Client: The target is a DUF1858 domain-containing protein from Archaea: MAKKQAKEQKTEKKQKRKGITKDMLIGEVVSNYPEAVEVLFKHGIHCIGCPMTAYESLEVGCKVHGMKDEDIDKMVKEMNEAEAKK

The starting antibody Fv, numbered sequentially along each chain, is: VH: EVQLVESGGGLVQPGGSLRLSCAASGFTIDLYNMHWVRQAPGKGLEWVASIIPRYGVTYYADSVKGRFTISADTSKNTAYLQMNSLRAEDTAVYYCARNDFRDFDNFGFDYWGQGTLVTVSS VL: DIQMTQSPSSLSASVGDRVTITCRASQSILNLLAWYQQKPGKAPKLLIYSASSLQSGVPSRFSGSRSGTDFTLTISSLQPEDFATYYCQQAYGSEDSMYTFGQGTKVEIK

The two are predicted to dock like this:
């Protein structure tokens, strides 16, 4: 399920122009938004080089780490701010 | 064109240390995952370690954890494998390989070096 | 740990034969499997990634397929230059078991 969504999002270039969203895959973030990766580490997502993790959305991965929707939204905002400054 | 050149192999006694280098050209290693894969004489391939040079994130096979350290120097475009407490079963040809971490659909190792032989013998 | 079991360990075939090599995963690995060719004295060469995607520059006689945890590499018409050992590799694992190779299949051409 998530892997098919990853393939579809990878071909939809509007994701890069809209900035980072919580339905974006972790693999897409690691690949396209290097400044935001530091924010992922800060919030406990450490297995960014593991191929399996690349197919989880930010939302799913964060919920597995116990984050609530409000915390995820704040993290995504912080990720976008990190990319904008660089 | 992409090239990976391993160096630093040789003969070493059990318990000794050796440092391998993988010099990359034709690409910058900070945009890639870098891997060490070994092949004992007459045997199959065994993954050893991986690094994402941009982030310094490292992963190790159980067989080498605590003895080997993978590292990278992006200013030299080179990855390294520090091998300590070497054992006879570490005898192998050591290959350096890469994959583009930005292409998360393709985790295949698309380029490999020629390998460097490490012999651990009394 | 994820084990990758290749069969057969070796085979002999004639030029023009259809050759199939199977790799079975000990658990689901989705499509996170690659195939490599290795000729004597040389480094492995990537043939297939993501179970069925052909790597750039690889002849179209090579193909890969998946059925559950069984993966197949097919050479539709064996050529003399296809004498080699073939390895599958899983990429589903995490951290200390991130990658595992099958034990290899040696293909001999008469």
């Amino acid at each position: 399920m998530a892997k098919k969504q990853a393939k579809e999002q990878k071909t939809e270039k509007k994701q890069k122009r809209k900035g980072i969203t919580k339905d974006m895959l972790i693999g897409e973030v690691v690949s396209n938004y290097p400044e935001a990766v530091e924010v992922l580490f800060k919030h406990g997502i450490h297995c960014i080089g593991c191929p399996m993790t690349a197919y989880e959305s930010l939302e799913v991965g964060c919920k597995v780490h116990g984050m609530k929707d409000e915390d995820i939204d704040k993290m995504v905002k912080e990720m976008n701010e990190a990319e904008a400054k660089k | 064109e992409v090239q990976l050149v391993e160096s630093g192999g040789g003969l070493v006694q059990p318990g000794g240390s050796l440092r391998l280098s993988c010099a990359a050209s034709g690409f910058t290693i900070d945009l890639y995952n870098m891997h060490w894969v070994r092949q004992a004489p007459g045997k199959g391939l065994e993954w050893v370690a991986s690094i994402i040079p941009r982030y310094g994130v490292t992963y190790y096979a159980d067989s080498v954890k605590g003895r080997f350290t993978i590292s990278a120097d992006t200013s030299k475009n080179t990855a390294y494998l520090q091998m300590n407490s070497l054992r006879a079963e570490d005898t192998a040809v050591y290959y350096c390989a890469r994959n583009d971490f930005r292409d998360f659909d393709n985790f295949g190792f698309d380029y490999w070096g020629q390998g460097t032989l490490v012999t651990v013998s009394s | 740990d994820i084990q990758m079991t290749q069969s057969p360990s070796s085979l002999s075939a004639s030029v023009g034969d259809r050759v199939t090599i199977t790799c079975r995963a000990s658990q689901s690995i989705l499509n996170l499997l690659a195939w490599y060719q290795q000729k004597p004295g040389k480094a492995p060469k990537l043939l297939i990634y993501s179970a069925s995607s052909l790597q750039s520059g690889v002849p179209s006689r090579f193909s890969g397929s998946r059925s559950g945890t069984d993966f197949t590499l097919t050479i539709s018409s064996l050529q003399p230059e296809d004498f080699a050992t073939y390895y599958c590799q899983q990429a589903y694992g995490s951290e200390d078991s991130m990658y595992t190779f099958g034990q290899g299949t040696k293909v001999e051409i008469k």

Consultant: The structures and effects discussed here are computed predictions rather than measurements, and real binding may differ.

Client: True or false: a mutant with heavy Phe104 to Glu and heavy Phe107 to Ile would outperform the starting design.

Consultant: False, it is predicted to do far worse. Heavy Phe104 lies against target Gly27, Glu28 and Ala54, while heavy Phe107 rests on target Pro51. The mutant has no reliable placement. A negative charge near target Glu28 may be unwelcome, but either substitution could be responsible. The starting design remains our template.

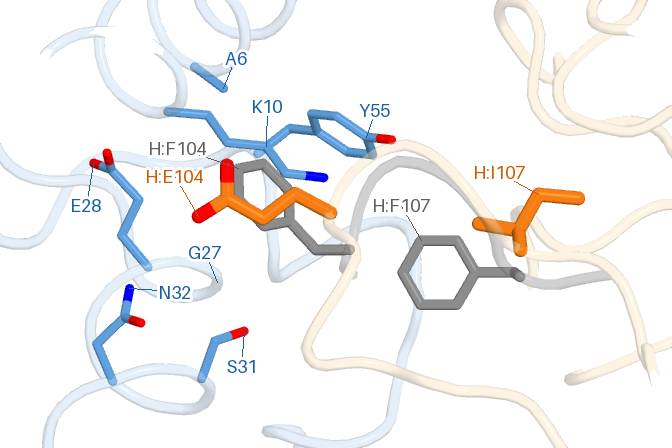
Heavy Phe104 to Glu and Phe107 to Ile are overlaid on the earlier pose near target Gly27, Glu28 and Tyr55, with old side chains gray, new ones orange and target residues blue. The close-ups each come from a single predicted structure, whose polar contacts are dashed; the text follows the consensus of the predictions, so the two can differ.

Client: Do light Tyr92 to Gly and light Ser94 to Thr leave binding intact?

Consultant: Yes, and predicted binding improves, so this becomes the template. Light Tyr92 leans on target Met52, which glycine only grazes, but light Leu30 now packs there. Light Thr94 brushes target Cys50, as serine does, and also Cys47. Elsewhere, heavy Val57 gains target Ile48 and heavy Tyr59 loses target Cys50. Removing the ring may let the loops settle differently.

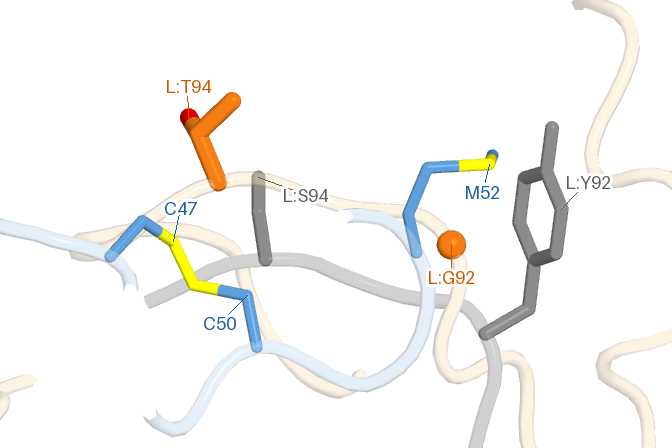
Light Tyr92 to Gly and Ser94 to Thr appear with target Cys47, Cys50 and Met52.

Client: Would heavy Ile52 to Val with light Tyr99 to Gly strengthen the grip?

Consultant: No, the modelled grip weakens. Heavy Ile52 skims target Ile48 and Gly49, and light Tyr99 skims target Pro51. Neither smaller replacement keeps a lasting contact, and heavy Val57 and Tyr59 lose packing too, suggesting that side chains with little direct contact can support the interface.

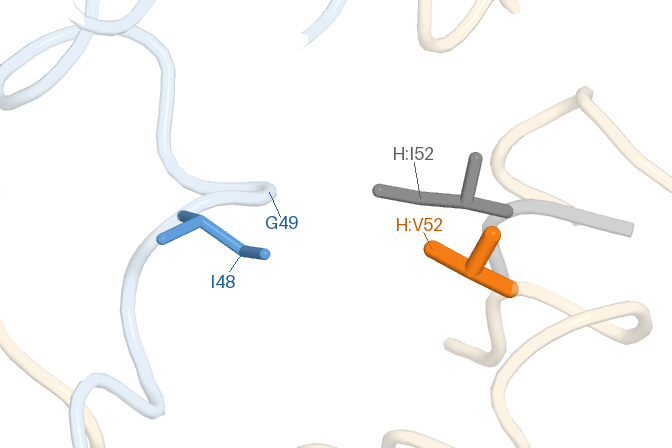
Heavy Ile52 to Val is shown beside target Ile48 and Gly49.

Client: True or false: heavy Tyr55 to Glu with light Gly93 to Ile would beat the template.

Consultant: False, it is expected to fall far short. Heavy Tyr55 hydrogen-bonds to the backbone of target Val30 and covers target Pro34, Val37 and Ile48, while light Gly93 just reaches target Cys50. No dependable pose emerges. Glutamate probably suits that greasy patch poorly, and isoleucine may strain the light loop.

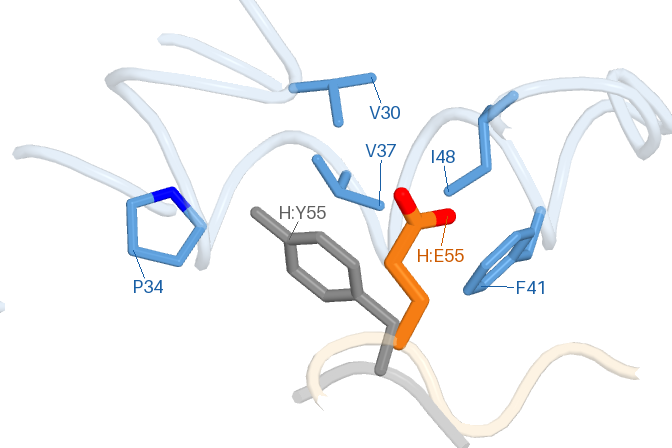
Heavy Tyr55 to Glu is overlaid on the earlier pose among target Val30, Pro34, Val37 and Ile48.

Client: Does binding survive heavy Asp103 to Thr and light Leu32 to Glu?

Consultant: No, predicted binding suffers badly. Heavy Asp103 hardly meets target Lys10, but light Leu32 nestles against target Pro51 and Met52. A charge beside those nonpolar residues is the likelier problem, though the mutant's position is too uncertain to tell.

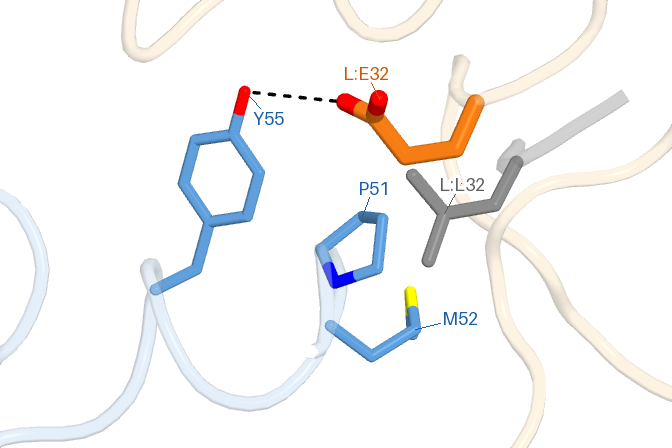
Light Leu32 to Glu appears with target Pro51, Met52 and Tyr55.

Client: Would heavy Phe104 to Trp and light Asn31 to Trp tighten the hold?

Consultant: Yes, predicted binding strengthens, and both join the template. Heavy Trp104 keeps the packing against target Gly27, Ala54 and Tyr55, trading a backbone hydrogen bond with target Tyr55 for a bond to the backbone of target Gly27. Light residue 31 moves from target Lys3 to Tyr55, so both tryptophans meet that ring, plausibly burying it better. Heavy Arg54 also gains a salt bridge with target Glu35, although some contacts with target Ile48 go.

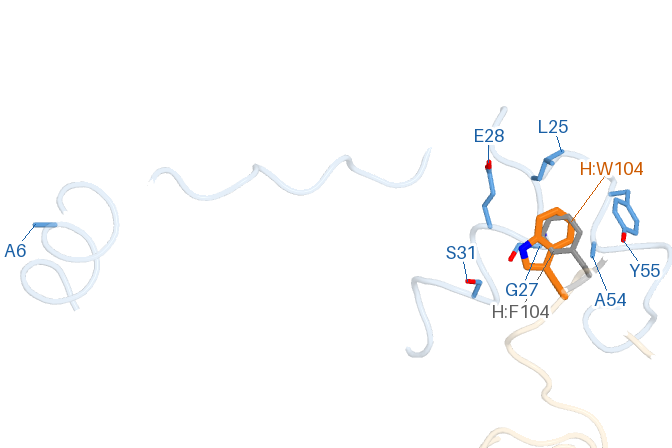
Heavy Phe104 to Trp is shown among target Leu25, Gly27, Ala54 and Tyr55.

Client: True or false: light Leu30 to Asn with light Tyr99 to Leu would outperform the template.

Consultant: False, the prediction is far poorer, with no trustworthy pose. In the template, light Leu30 sits on target Met52 and light Tyr99 on target Pro51. Polar asparagine may match methionine badly, and leucine lacks the aromatic face that proline often favors.

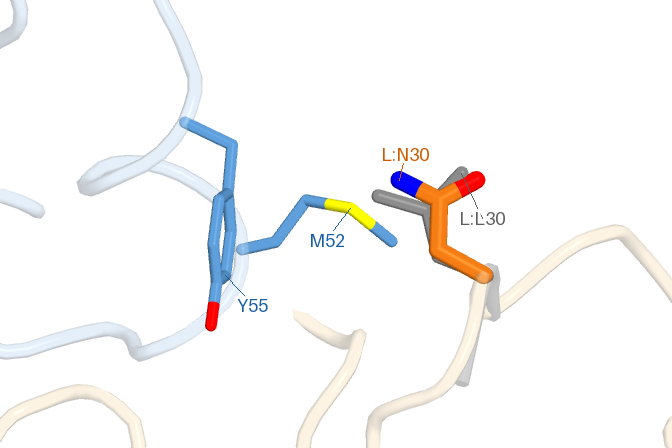
Light Leu30 to Asn is overlaid on the earlier pose near target Met52 and Tyr55.

Client: Do light Ser28 to Ile and light Tyr99 to Thr preserve binding?

Consultant: No, they are predicted to impair it severely. Light residue 28 grazes target Met52 either way, but light Thr99 loses the tyrosine's hold on target Pro51. The salt bridge to target Glu35 also disappears, despite new packing by both introduced tryptophans. This again suggests that the ring matters.

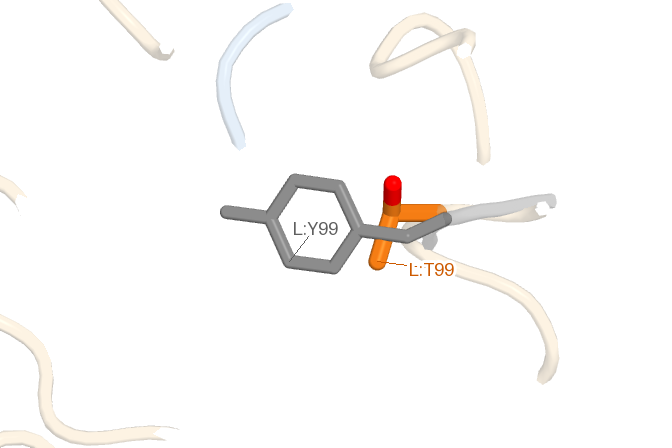
Light Tyr99 to Thr is shown with the old binder overlaid on the new pose and no target residue near enough to draw.

Client: Would light Ile29 to Met and light Trp31 to Leu strengthen binding?

Consultant: No, the computed grip is much weaker. Light Met29 loses isoleucine's faint touch on target Met52, and light Leu31 gives up tryptophan's packing on target Tyr55, perhaps for lack of reach. Heavy Trp104 also loses its hydrogen bond to target Gly27.

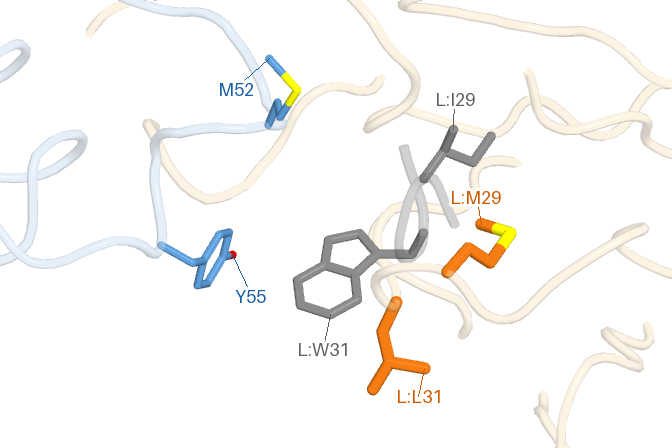
Light Ile29 to Met and Trp31 to Leu appear with target Met52 and Tyr55.

Client: True or false: heavy Asp105 to Glu with light Ser97 to Ala would bind better than the template.

Consultant: True, it is predicted to, and it becomes the template. The contacts do not really explain why. Heavy residue 105 only brushes target Tyr55 in either form, and light residue 97 has no stable contact before or after. Heavy Ile52 gains target Phe41, while heavy Trp104 loses its bond to target Gly27, which therefore seems dispensable.

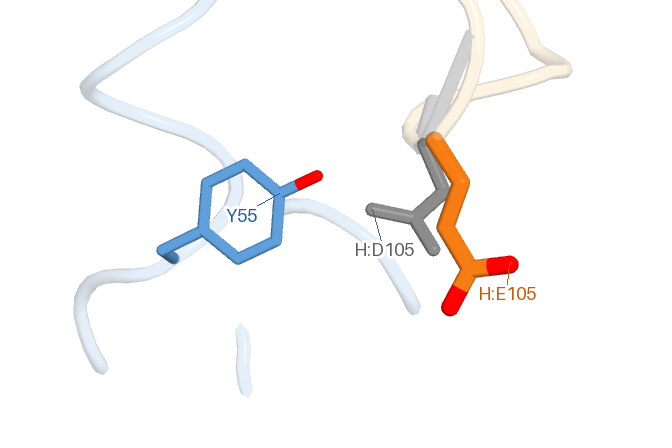
Heavy Asp105 to Glu is shown beside target Tyr55.

Client: Do heavy Phe107 to Thr and light Gly93 to Asn leave binding intact?

Consultant: No, modelled binding declines. Heavy residue 107 still meets target Pro51, light residue 93 still skims target Cys50, and light Leu30 and Leu32 even gain target Tyr55. The contacts leave the cause unclear, though threonine may cover proline less well than a ring.

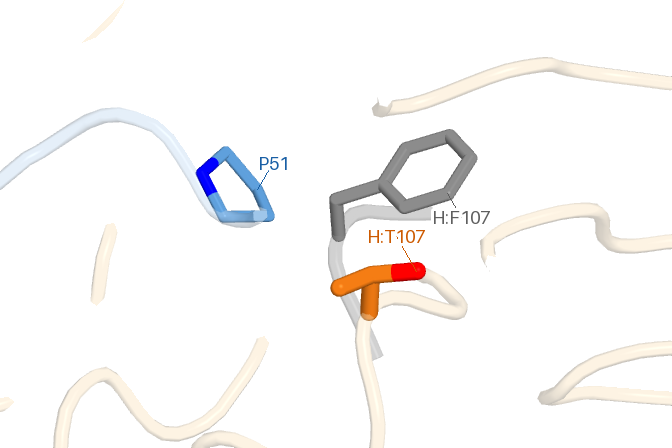
Heavy Phe107 to Thr is shown beside target Pro51.

Client: Would light Ala91 to Trp and light Glu95 to Tyr improve the grip?

Consultant: No, it is expected to weaken sharply. Light Glu95 lies along target His46 and Cys47 and hydrogen-bonds to the latter's backbone, whereas tyrosine keeps only the Cys47 packing. Light Trp91 contacts target Pro51 just as alanine does. The lost bond, the added bulk or both could be at fault.

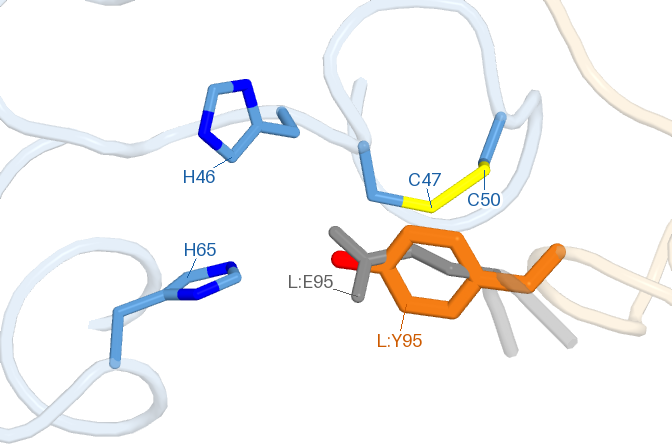
Light Glu95 to Tyr appears with target His46, Cys47, Cys50 and His65.

Client: True or false: heavy Val57 to Arg with light Glu95 to Asp would outperform the template.

Consultant: False, it underperforms in the prediction. Heavy Arg57 keeps valine's contact with target Phe41 and adds packing and a hydrogen bond to target His46. However, light Asp95 lets go of target His46 and Cys47, merely grazing Cys50, and heavy Ile52 loses target Phe41. Aspartate retains the charge but may be too short.

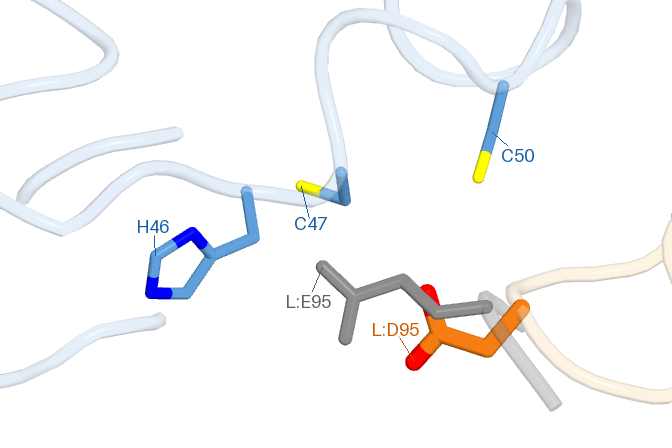
Light Glu95 to Asp appears with target His46, Cys47 and Cys50.

Client: Does binding hold up with heavy Glu105 to Asp and light Gly93 to Pro?

Consultant: No, predicted binding drops steeply. Heavy residue 105 still brushes target Tyr55, while light residue 93 goes from skimming target Cys50 to pressing on Met52. The heavy chain gains contacts at target Ile48 but loses its bonds to target Glu35 and Pro34. Proline may distort the loop, although the return to aspartate could contribute.

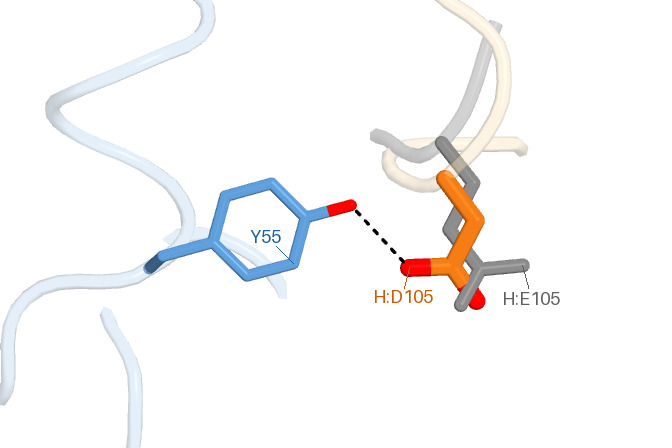
Heavy Glu105 to Asp is shown beside target Tyr55.

Client: Would heavy Tyr55 to Gln and light Gly92 to Glu strengthen the hold?

Consultant: No, the predicted hold is far weaker, and the mutant cannot be placed reliably. In this template, heavy Tyr55 bonds to the backbone of target Pro34 and lies across target Val37, Glu38 and Phe41. Glutamine probably cannot replace that broad ring, and light Glu92 adds charge where glycine grazes nonpolar target Met52.

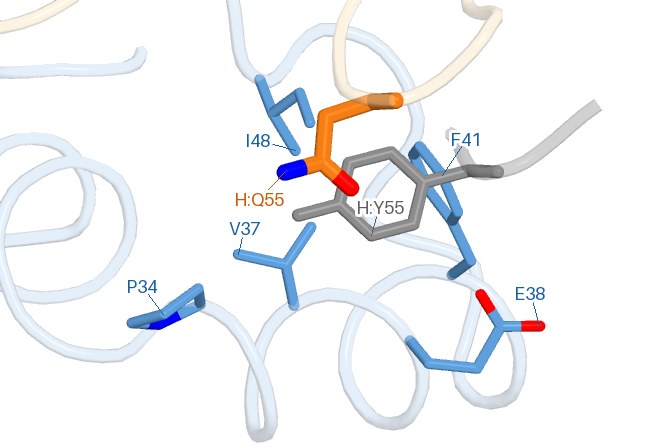
Heavy Tyr55 to Gln appears among target Pro34, Val37, Glu38 and Phe41.

Client: True or false: heavy Arg102 to Pro with heavy Trp104 to Phe would beat the template.

Consultant: False, it is predicted to bind much worse. Heavy residue 102 keeps target Ser31. Heavy Phe104 loses tryptophan's contact with target Leu25 but spreads onto target Val30 and Ile48 through Pro51. Meanwhile, the bonds to target Glu35 and Pro34 vanish, so the wider contact may reflect a less favorable seating.

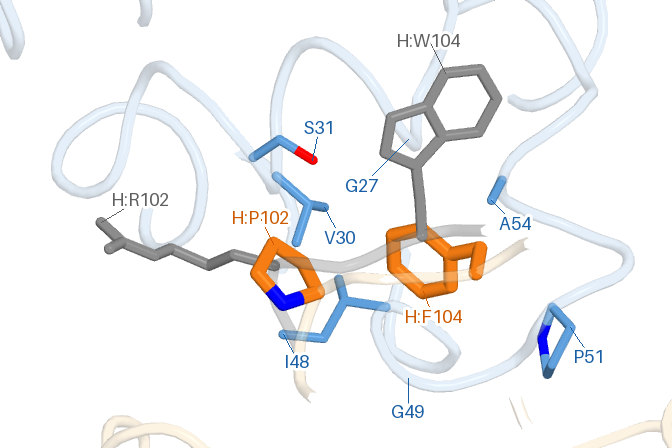
Heavy Arg102 to Pro and Trp104 to Phe appear with target Gly27, Val30, Ser31, Ile48 and Pro51.

Client: Do heavy Arg54 to Lys and heavy Tyr55 to Leu leave binding intact?

Consultant: No, computed binding is greatly impaired. Heavy Lys54 loses arginine's salt bridge to target Glu35 and scarcely reaches target Pro34. Heavy Leu55 meets target Pro34 and Val37 but lacks tyrosine's hydrogen bond and its reach to target Glu38 and Phe41. Conserving charge and hydrophobicity appears insufficient here.

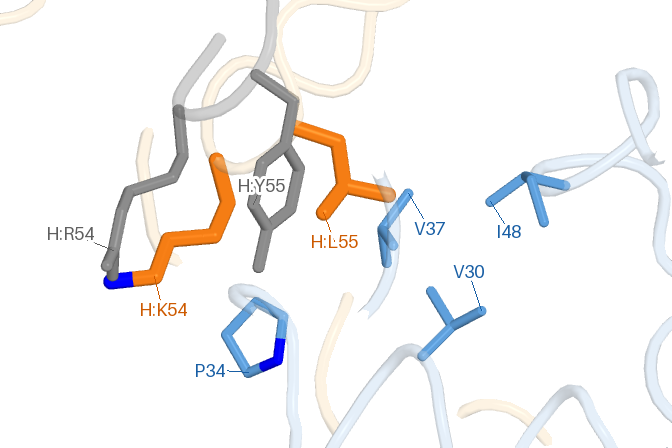
Heavy Arg54 to Lys and Tyr55 to Leu appear near target Val30, Pro34 and Val37, with the old binder overlaid on the new pose.

Client: Which design comes out best overall?

Consultant: The template carrying heavy Phe104 to Trp and Asp105 to Glu, plus light Asn31 to Trp, Tyr92 to Gly, Ser94 to Thr and Ser97 to Ala. It is predicted to bind far better than the starting design, with a confidently modelled interface: VH: EVQLVESGGGLVQPGGSLRLSCAASGFTIDLYNMHWVRQAPGKGLEWVASIIPRYGVTYYADSVKGRFTISADTSKNTAYLQMNSLRAEDTAVYYCARNDFRDWENFGFDYWGQGTLVTVSS VL: DIQMTQSPSSLSASVGDRVTITCRASQSILWLLAWYQQKPGKAPKLLIYSASSLQSGVPSRFSGSRSGTDFTLTISSLQPEDFATYYCQQAGGTEDAMYTFGQGTKVEIK

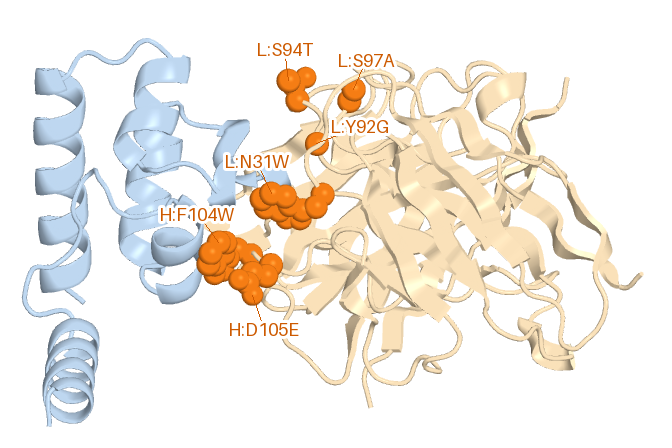
The whole final complex shows the target in pale blue, the binder in pale orange and side chains that differ from the start as orange spheres.

Client: What does this target want from a binder?

Consultant: The substitutions come in pairs, so individual roles are inferred, but the predictions favor broad aromatic side chains. Heavy Tyr55 covers target Val37 and Phe41, helped by nonpolar heavy Ile52, Val57 and Phe101, while heavy Trp104 and light Trp31 meet target Tyr55. Target Pro51 and Met52 suit a hydrophobic cradle of heavy Phe107 and light Leu30, Leu32, Met98 and Tyr99. The favored polar partners are long: heavy Arg54 for target Glu35, and light Glu95 for the backbone of target Cys47.

The predictions also favor small residues at light positions 91 to 93. They argue against putting charge on the nonpolar patches, shrinking the anchoring rings or shortening those polar side chains, even when new contacts appear elsewhere.